The binder covers a mostly helical patch on an IDEAL domain-containing protein from Metabacillus, where tyrosine rings lie beside acidic side chains. It is an 84-residue minibinder that meets this surface with its first two helices. Every structure and binding outcome here is a prediction, with no affinity measurement behind it.

Target sequence: MKIPSKKDNEKSILAIARWKMENEFLLKMLKNSFLQYGRDLDIDPLSKDDSLQLIEKITNEKDKDTEWYEVVEDVVYSYLTNQE

Starting binder: MSEEEIEKIKKKLKYAAIAIQRILQKAYFSKKAGKPIKNSVKRAYKYFDEMYNLILQLPPEKRGEYWKELAYFIKILKEIEKLN

Here is the predicted structure of the unmutated complex.
């Protein structure tokens, strides 16, 4: 018998799915940008923590005078050149 | 300076060149379409400065090809700015 009530675990799963949907275009831009440097995220994915940090950095650095793809490309360059 | 340190700097120079090439491509397309390129010019100057500083970290005998590449990128940007 399964308990029909909704639990925090199901709420967390839904929150993660919503976050991915809301950031879908940035995640696609990240994938395209990493490919320019020879890294295919389908084969060599970012960790969950790195993905969250990059999305947060992109969102924080975006302003009205820049386009999203420009911010993404600059953030990816910084990530790749400061990786030790 | 070790060979490992030199190769790390060369990798960063390769990444900077990729970033500059994409900026120049966008600037060229935008200029031909009659769109403003001020943001692309600003981004390009930041990467020119990045390359300049990276080149200085190399032994002097290894800098020449990178000085030529940087000068070439700057020349291309100036030619794009003159398109009308």
């Amino acid at each position: 018998m399964k308990i029909p009530s909704k639990k925090d675990n199901e709420k967390s799963i839904l929150a993660i799915a919503r976050w991915k949907m809301e950031n879908e275009f940035l995640l696609k831009m990240l994938k395209n940008s990493f490919l320019q440097y020879g890294r295919d995220l389908d084969i060599d994915p970012l960790s969950k923590d790195d993905s969250l940090q990059l999305i947060e950095k992109i969102t924080n650095e975006k302003d009205k005078d820049t386009e999203w793809y420009e911010v993404v490309e600059d953030v990816v360059y910084s990530y790749l050149t400061n990786q030790e | 300076m070790s060979e490992e340190e030199i190769e790390k700097i060369k990798k960063k120079l390769k990444y900077a060149a990729i970033a500059i090439q994409r900026i120049l491509q966008k600037a060229y397309f935008s200029k031909k379409a009659g769109k403003p390129i001020k943001n692309s010019v600003k981004r390009a100057y930041k990467y020119f400065d990045e390359m300049y500083n990276l080149i200085l970290q190399l032994p002097p005998e290894k800098r020449g090809e990178y000085w030529k590449e940087l000068a070439y990128f700057i020349k291309i940007l100036k030619e794009i700015e003159k398109l009308n």

At the start, the binder's helix 1 lays Tyr15, Ala16 and Ile18 against the target's Gln36, Tyr37, Tyr77, Leu80 and Thr81, while its Arg22 pairs with the target's Glu73. From helix 2, Arg43 and Tyr47 face the target's Glu70 and Asp74. Each round alters the running best, and swaps always name binder residues.

## Round 1: I18F

With I18F, the design is expected to be a weaker binder. Ile18, on helix 1, rests against the target's Gln36 and Tyr37, whereas phenylalanine reaches only Tyr37. A flat ring probably fits this spot less well than a compact, branched side chain. Ile18 stays.

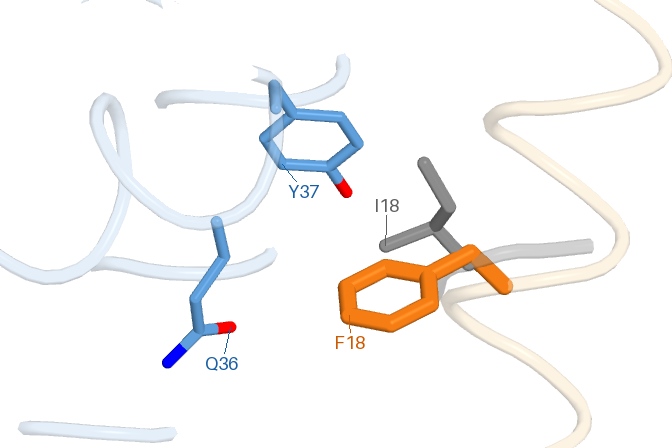
I18F beside the target's Gln36 and Tyr37, with the old side chain gray, the new one orange and target residues blue. In every panel, a dashed line is a polar contact in that particular model; only those that persist from model to model count as bonds in the text.

## Round 2: A19V and Y47H

Together, A19V and Y47H make the design much less likely to bind, by the model, and no reliable complex emerges. Ala19, on helix 1, only grazes the target's Tyr37. Tyr47, on helix 2, hydrogen-bonds to the target's Asp74 and lies against Tyr77. Valine may crowd the interface, or histidine may be too short, but the two effects cannot be separated. Both swaps are dropped.

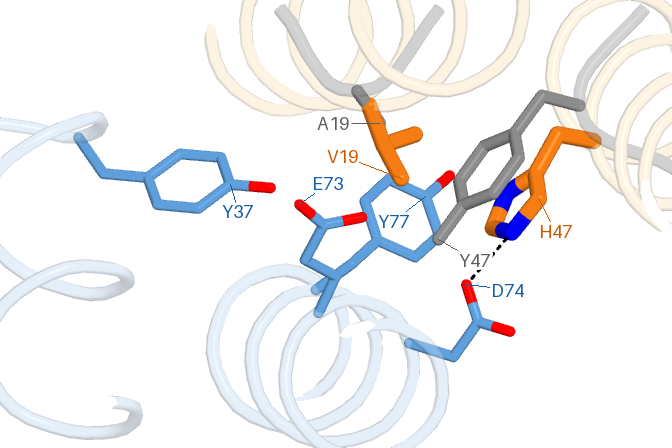
Y47H and A19V with the target's Tyr37, Glu73, Asp74 and Tyr77.

## Round 3: A16K

A16K is expected to give a far weaker binder. The methyl group of Ala16 sits against the target's Tyr77, and with lysine there the binder has no dependable placement. The likely reason is that a long, charged side chain cannot fit where the helix approaches the ring so closely. Alanine remains.

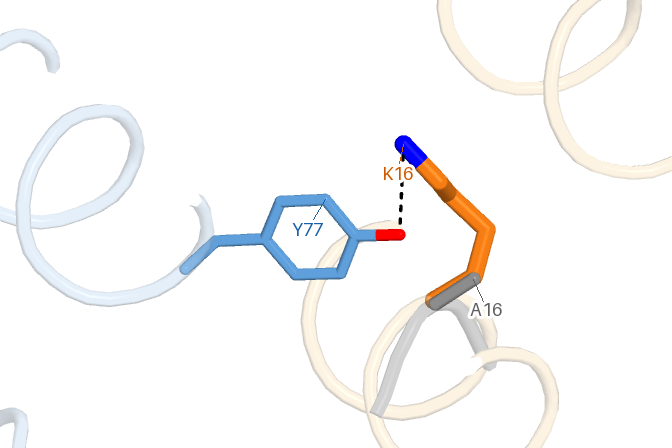
A16K next to the target's Tyr77.

## Round 4: R43K

After R43K, binding is far less likely, by the model. Arg43 forms salt bridges with the target's Glu70 and Asp74; the lysine variant yields no trustworthy complex. Both side chains are positive, so charge alone seems insufficient. Arginine's longer reach and broad guanidinium group may be what these carboxylates require. The running best keeps Arg43.

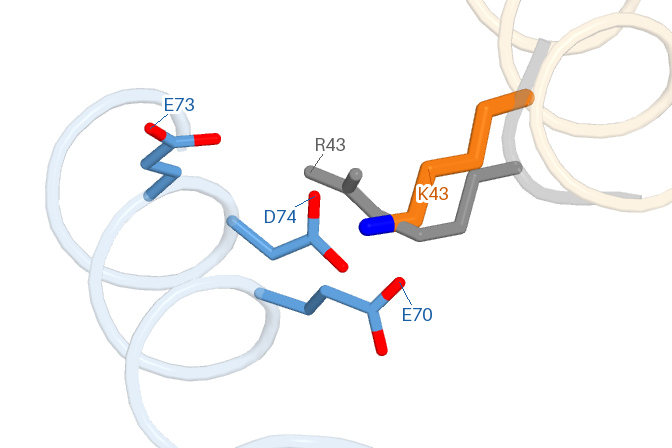
R43K among the target's Glu70, Glu73 and Asp74.

## Round 5: S40P and Y47F

The design carrying S40P and Y47F is expected to be a weaker binder. Phenylalanine still meets the target's Tyr77 but, lacking a hydroxyl, loses the hydrogen bond to Asp74. Position 40 only brushes the target's Glu70 either way, and the binder's Asn39 shifts its hydrogen bond from Glu70 to the backbone of Asp65. The missing hydroxyl is a plausible cause, though proline could also disturb helix 2. Neither swap is kept.

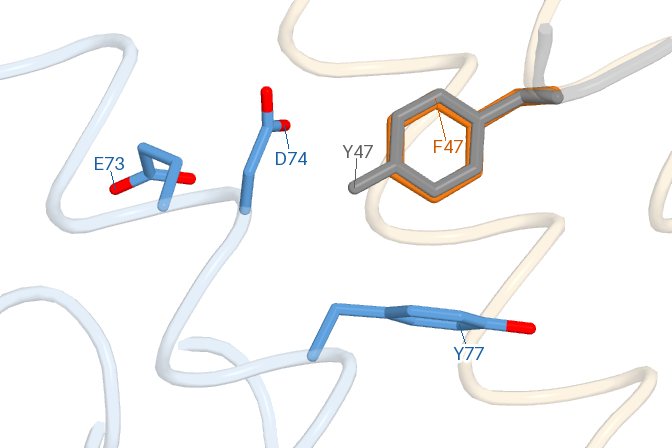
Y47F with the target's Glu73, Asp74 and Tyr77.

## Round 6: Y47T

Y47T leaves the design less likely to bind, by the model. Threonine touches the target's Tyr77, but its hydroxyl apparently sits too near the backbone to reach Asp74. The binder's Glu50 also loses its packing against Tyr77. New contacts, including salt bridges from the binder's Lys26 to the target's Glu67 and Glu70, do not compensate, so Tyr47 stays.

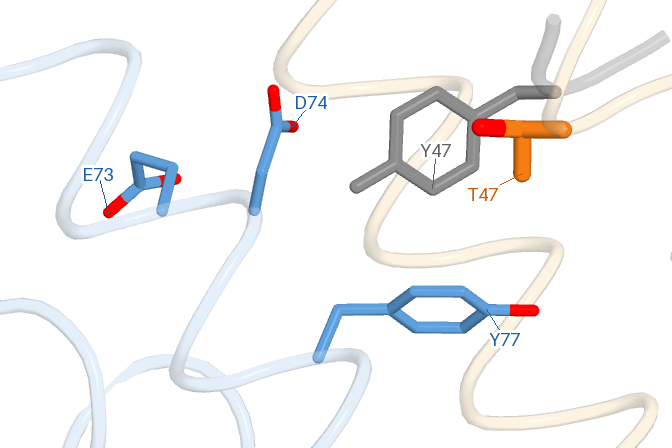
Y47T beside the target's Glu73, Asp74 and Tyr77.

## Round 7: K26H

K26H is expected to make a stronger binder. Lys26, on helix 1, simply leans on the target's Tyr69. Histidine keeps that contact and adds a hydrogen bond, suggesting that a small polar ring suits the tyrosine better than a flexible chain does. The binder's Asn39 also switches from the target's Glu70 to the Asp65 backbone. This design becomes the running best.

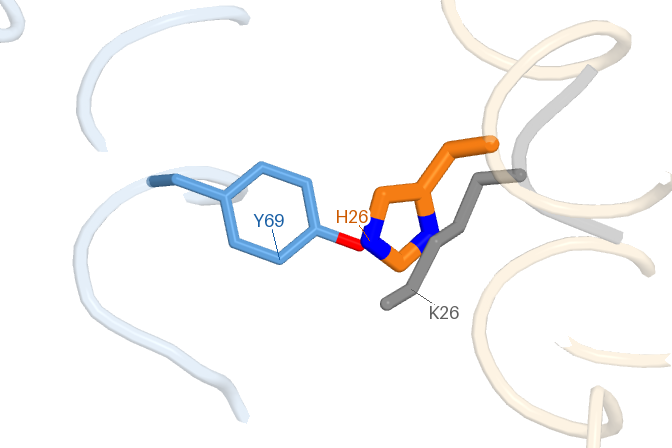
K26H against the target's Tyr69.

## Round 8: R43A and K46S

Combining R43A with K46S makes binding much less likely, by the model, and leaves no credible docked arrangement. In the running best, Arg43 lies along the target's Glu70 and pairs with Asp74, which Lys46 only skims. The swaps strip positive charge from opposite an acidic patch. Round 4 makes the arginine the main suspect, although Lys46 may contribute. Both are discarded.

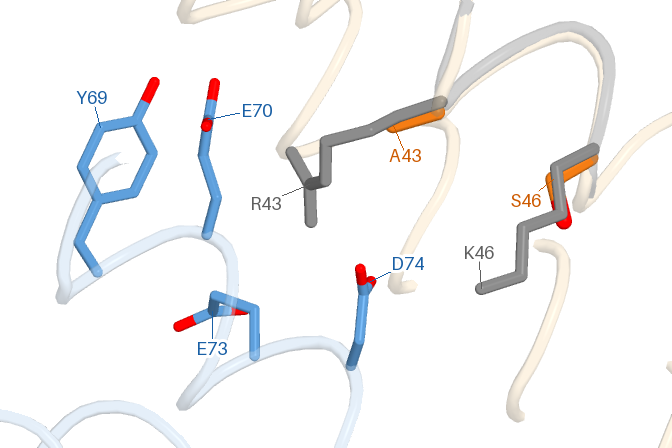
R43A and K46S, laid onto the earlier design's pose, with the target's Tyr69, Glu70, Glu73 and Asp74.

## Round 9: N39S

With N39S, the design is about as likely to bind as before, by the model. Asn39, on helix 2, hydrogen-bonds to the backbone of the target's loop residue Asp65, while serine bonds to Glu70. One polar contact seems to stand in for another. The running best retains Asn39.

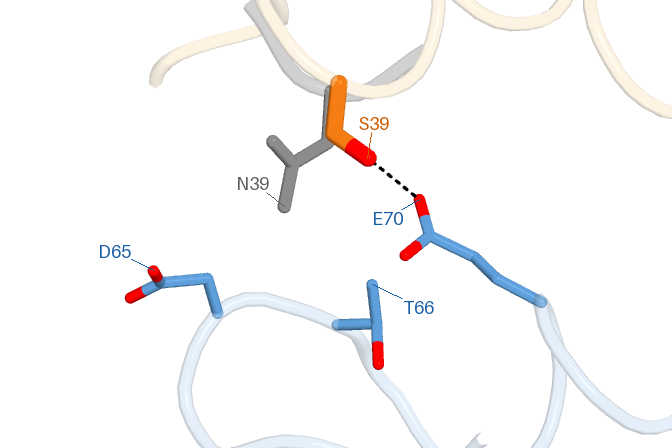
N39S near the target's Asp65, Thr66 and Glu70.

## Round 10: A27G and Y45K

A stronger binder is expected from A27G and Y45K together. Neither position, on helix 1 and helix 2 respectively, holds a lasting contact with the target before or after. The binder's Asn39 regains its hydrogen bond to the target's Glu70, and the added positive charge may suit this acidic protein. Still, the contacts offer no clear explanation, and neither swap can be credited alone. Both enter the running best.

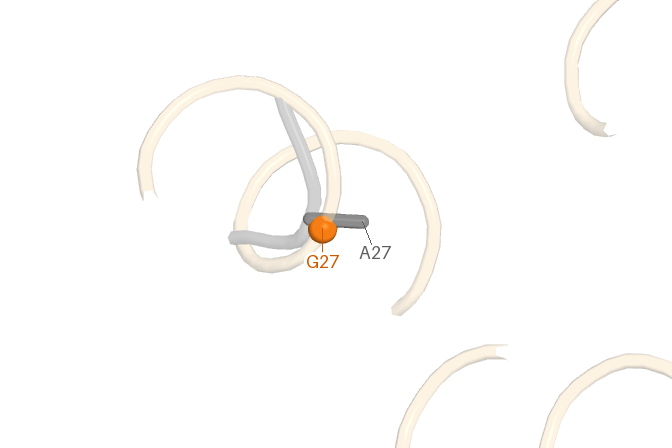
A27G, with no target residue close enough to be drawn.

## Round 11: E50A

E50A is expected to give a binder of much the same strength. Glu50, on helix 2, touches and hydrogen-bonds to the target's Tyr77, which alanine hardly reaches. That bond apparently adds little overall, perhaps because water can serve both groups about as well. The swap is not carried forward.

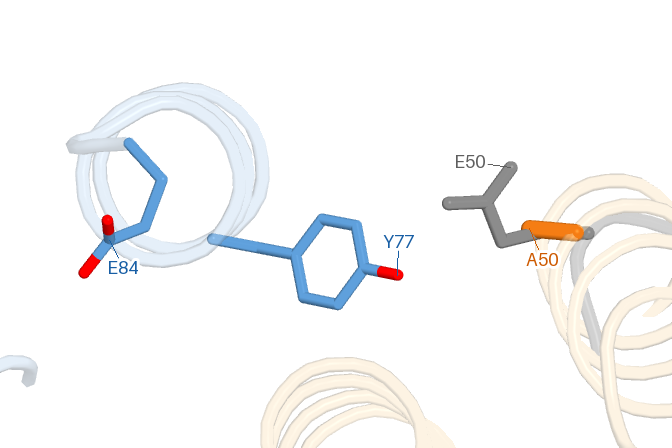
E50A with the target's Tyr77 and Glu84.

## Round 12: H26I and R43Y

H26I with R43Y is expected to produce a much weaker binder. Isoleucine touches the target's Tyr69 and Glu70. Tyrosine lies against Glu70 and Asp74 but cannot form arginine's salt bridge. Some contacts appear elsewhere, while the hydrogen bonds from the binder's Arg22 to Gln36 and Asn39 to Glu70 vanish. Losing Arg43 fits the earlier rounds, though the share due to H26I is unknown. The running best is unchanged.

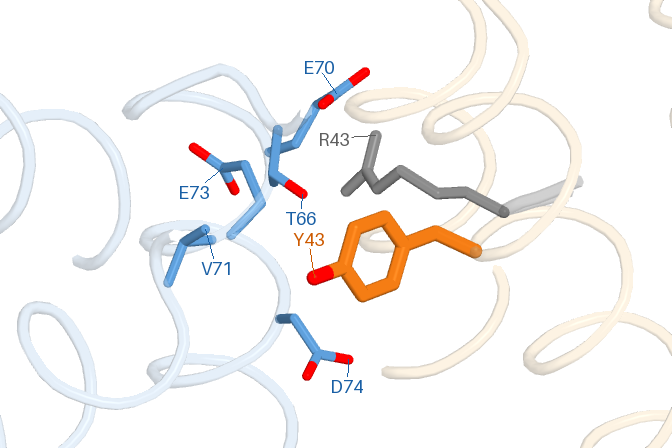
R43Y among the target's Thr66, Glu70, Val71, Glu73 and Asp74.

## Round 13: Y15Q

By the model, Y15Q makes the design far less likely to bind. Tyr15 nestles among the target's Tyr37, Tyr77, Leu80 and Thr81. Glutamine retains only Tyr37 and Thr81, and the binder's Lys12 slips off Thr81. A slim polar side chain probably cannot fill this largely hydrophobic hollow as a ring does. Tyr15 is kept.

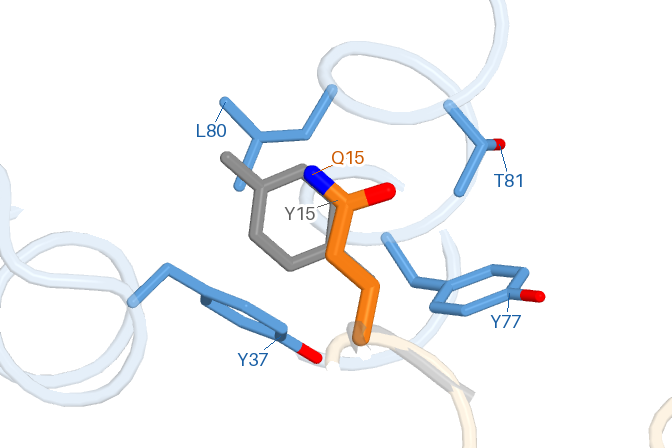
Y15Q surrounded by the target's Tyr37, Tyr77, Leu80 and Thr81.

## Round 14: Y15E

The Y15E variant is expected to be a far weaker binder, and it finds no convincing position on the target. Like glutamine, glutamate gives up the ring that meets the target's Tyr77 and Leu80. It would also put a negative charge in nonpolar surroundings on an already acidic protein, which is probably costly. The tyrosine stays.

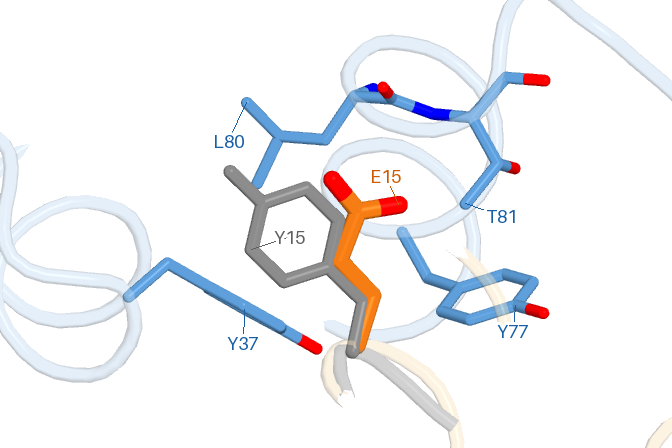
Y15E, laid onto the earlier design's pose, with the target's Tyr37, Tyr77, Leu80 and Thr81.

## Round 15: R43M

R43M leaves the design much less likely to bind, by the model. Methionine preserves the contact with the target's Glu70 but not the salt bridge to Asp74. The binder's Tyr47 no longer presses against Asp74, and its Arg22 loses the hydrogen bond to Gln36, although Ser40 gains one to Tyr69. Taken with the lysine result, this suggests that neither a long chain nor a positive charge can substitute for the guanidinium group. Arg43 remains.

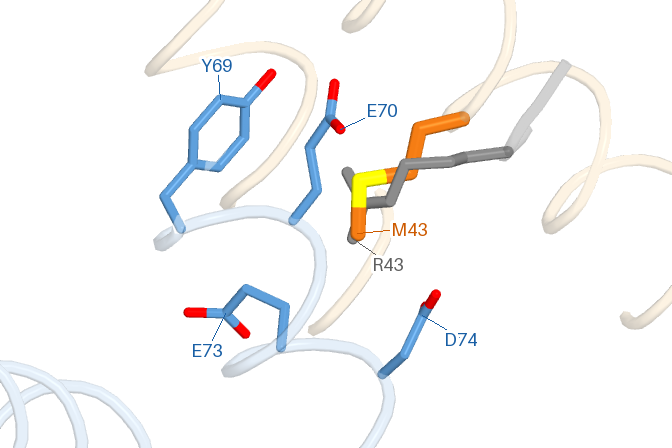
R43M with the target's Tyr69, Glu70, Glu73 and Asp74.

## Round 16: D49K

The design with D49K is more likely to bind, by the model. Position 49, on helix 2, has no persistent target contact as aspartate or lysine, so contacts do not explain the gain. Reversing the charge may improve long-range attraction to the acidic target. Lys49 joins the running best.

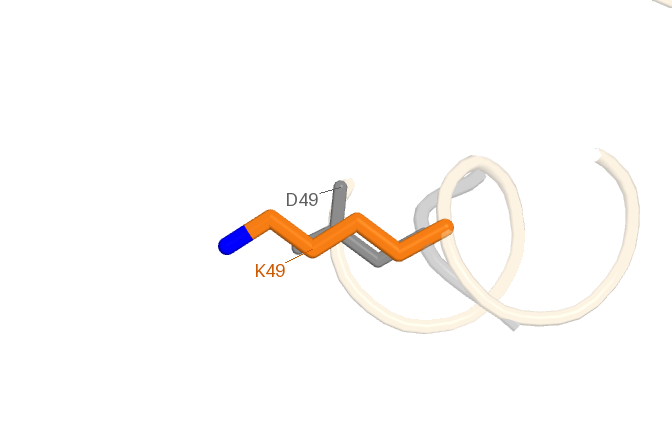
D49K, with no target residue near enough to be shown.

## Round 17: Y15W and R22Y

Pairing Y15W with R22Y is expected to yield a weaker binder. Tryptophan keeps tyrosine's contacts with the target's Tyr37, Tyr77, Leu80 and Thr81. At position 22, tyrosine still touches the target's Gln36 but loses arginine's hydrogen bond to it and the salt bridge to Glu73. The lost contacts point toward R22Y, though neither swap is tested alone. Both are set aside.

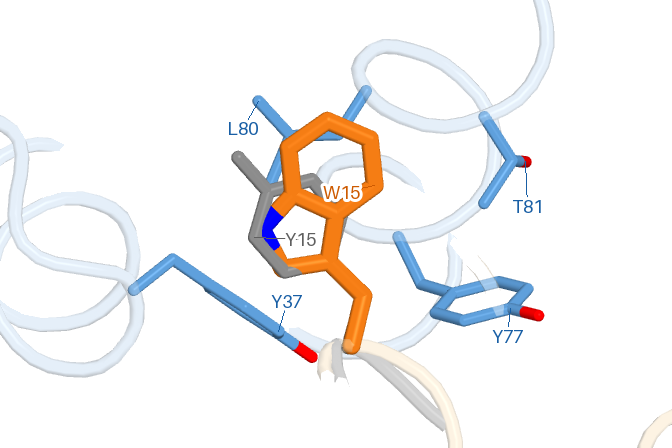
Y15W among the target's Tyr37, Tyr77, Leu80 and Thr81.

## Round 18: Y47S

With Y47S, a much weaker binder is expected, and no reliable complex forms. Tyr47 bridges the target's Asp74 and Tyr77, and serine is probably too short for either. Threonine's extra methyl group may explain why it holds on to Tyr77 and fares less badly in round 6. Tyr47 stays.

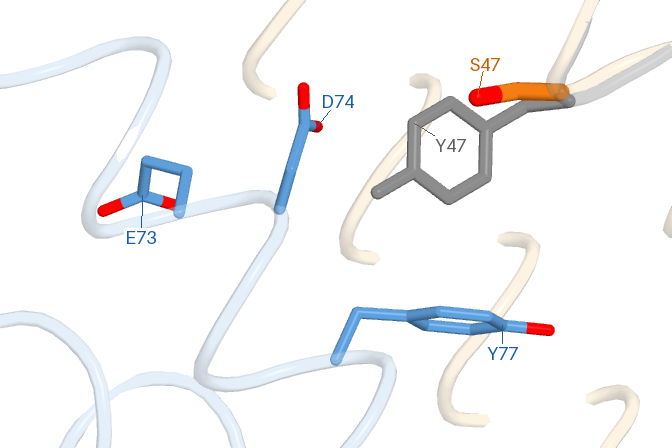
Y47S, laid onto the earlier design's pose, with the target's Glu73, Asp74 and Tyr77.

## The resulting design

The overall best is the design from round 16, which carries K26H, A27G, Y45K and D49K. It is expected to be a much stronger binder than the starting design, and its interface is predicted with confidence. In this complex, His26 rests on the target's Tyr69 without the earlier hydrogen bond, and the binder's Lys46 forms a salt bridge with Asp74.

Final binder: MSEEEIEKIKKKLKYAAIAIQRILQHGYFSKKAGKPIKNSVKRAKKYFKEMYNLILQLPPEKRGEYWKELAYFIKILKEIEKLN

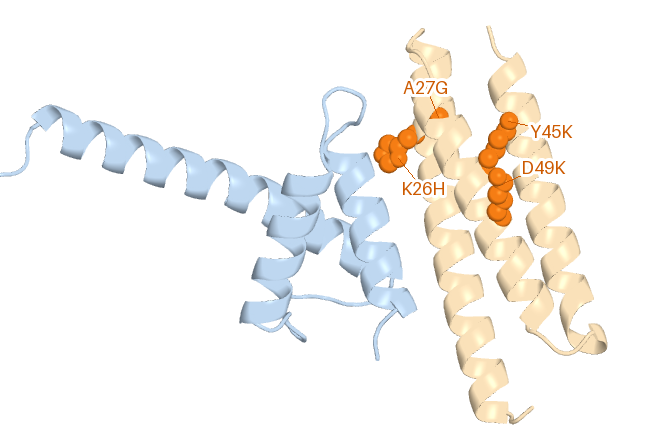
The whole final complex, with the target pale blue, the binder pale orange and side chains that differ from the start as orange spheres.

## What this target wants

On the binder's helix 1, the predictions favor an aromatic ring at position 15, filling the hollow between the target's Tyr37, Tyr77, Leu80 and Thr81. Beside it, they favor small Ala16 and branched Ile18. Histidine is preferred to lysine at position 26, against the target's Tyr69. Arg22 also looks useful opposite Gln36 and Glu73, though that evidence comes from a paired swap.

On helix 2, they favor Arg43 for the target's Glu70 and Asp74, and Tyr47, whose ring meets Tyr77 while its hydroxyl reaches Asp74. Positions 39 and 50 appear more forgiving, and extra positive charge outside the contact area may help, as at position 49.

The predictions argue against replacing Arg43, even with lysine, and against shortening Tyr47. They also disfavor glutamine or glutamate at position 15, lysine at 16 and phenylalanine at 18.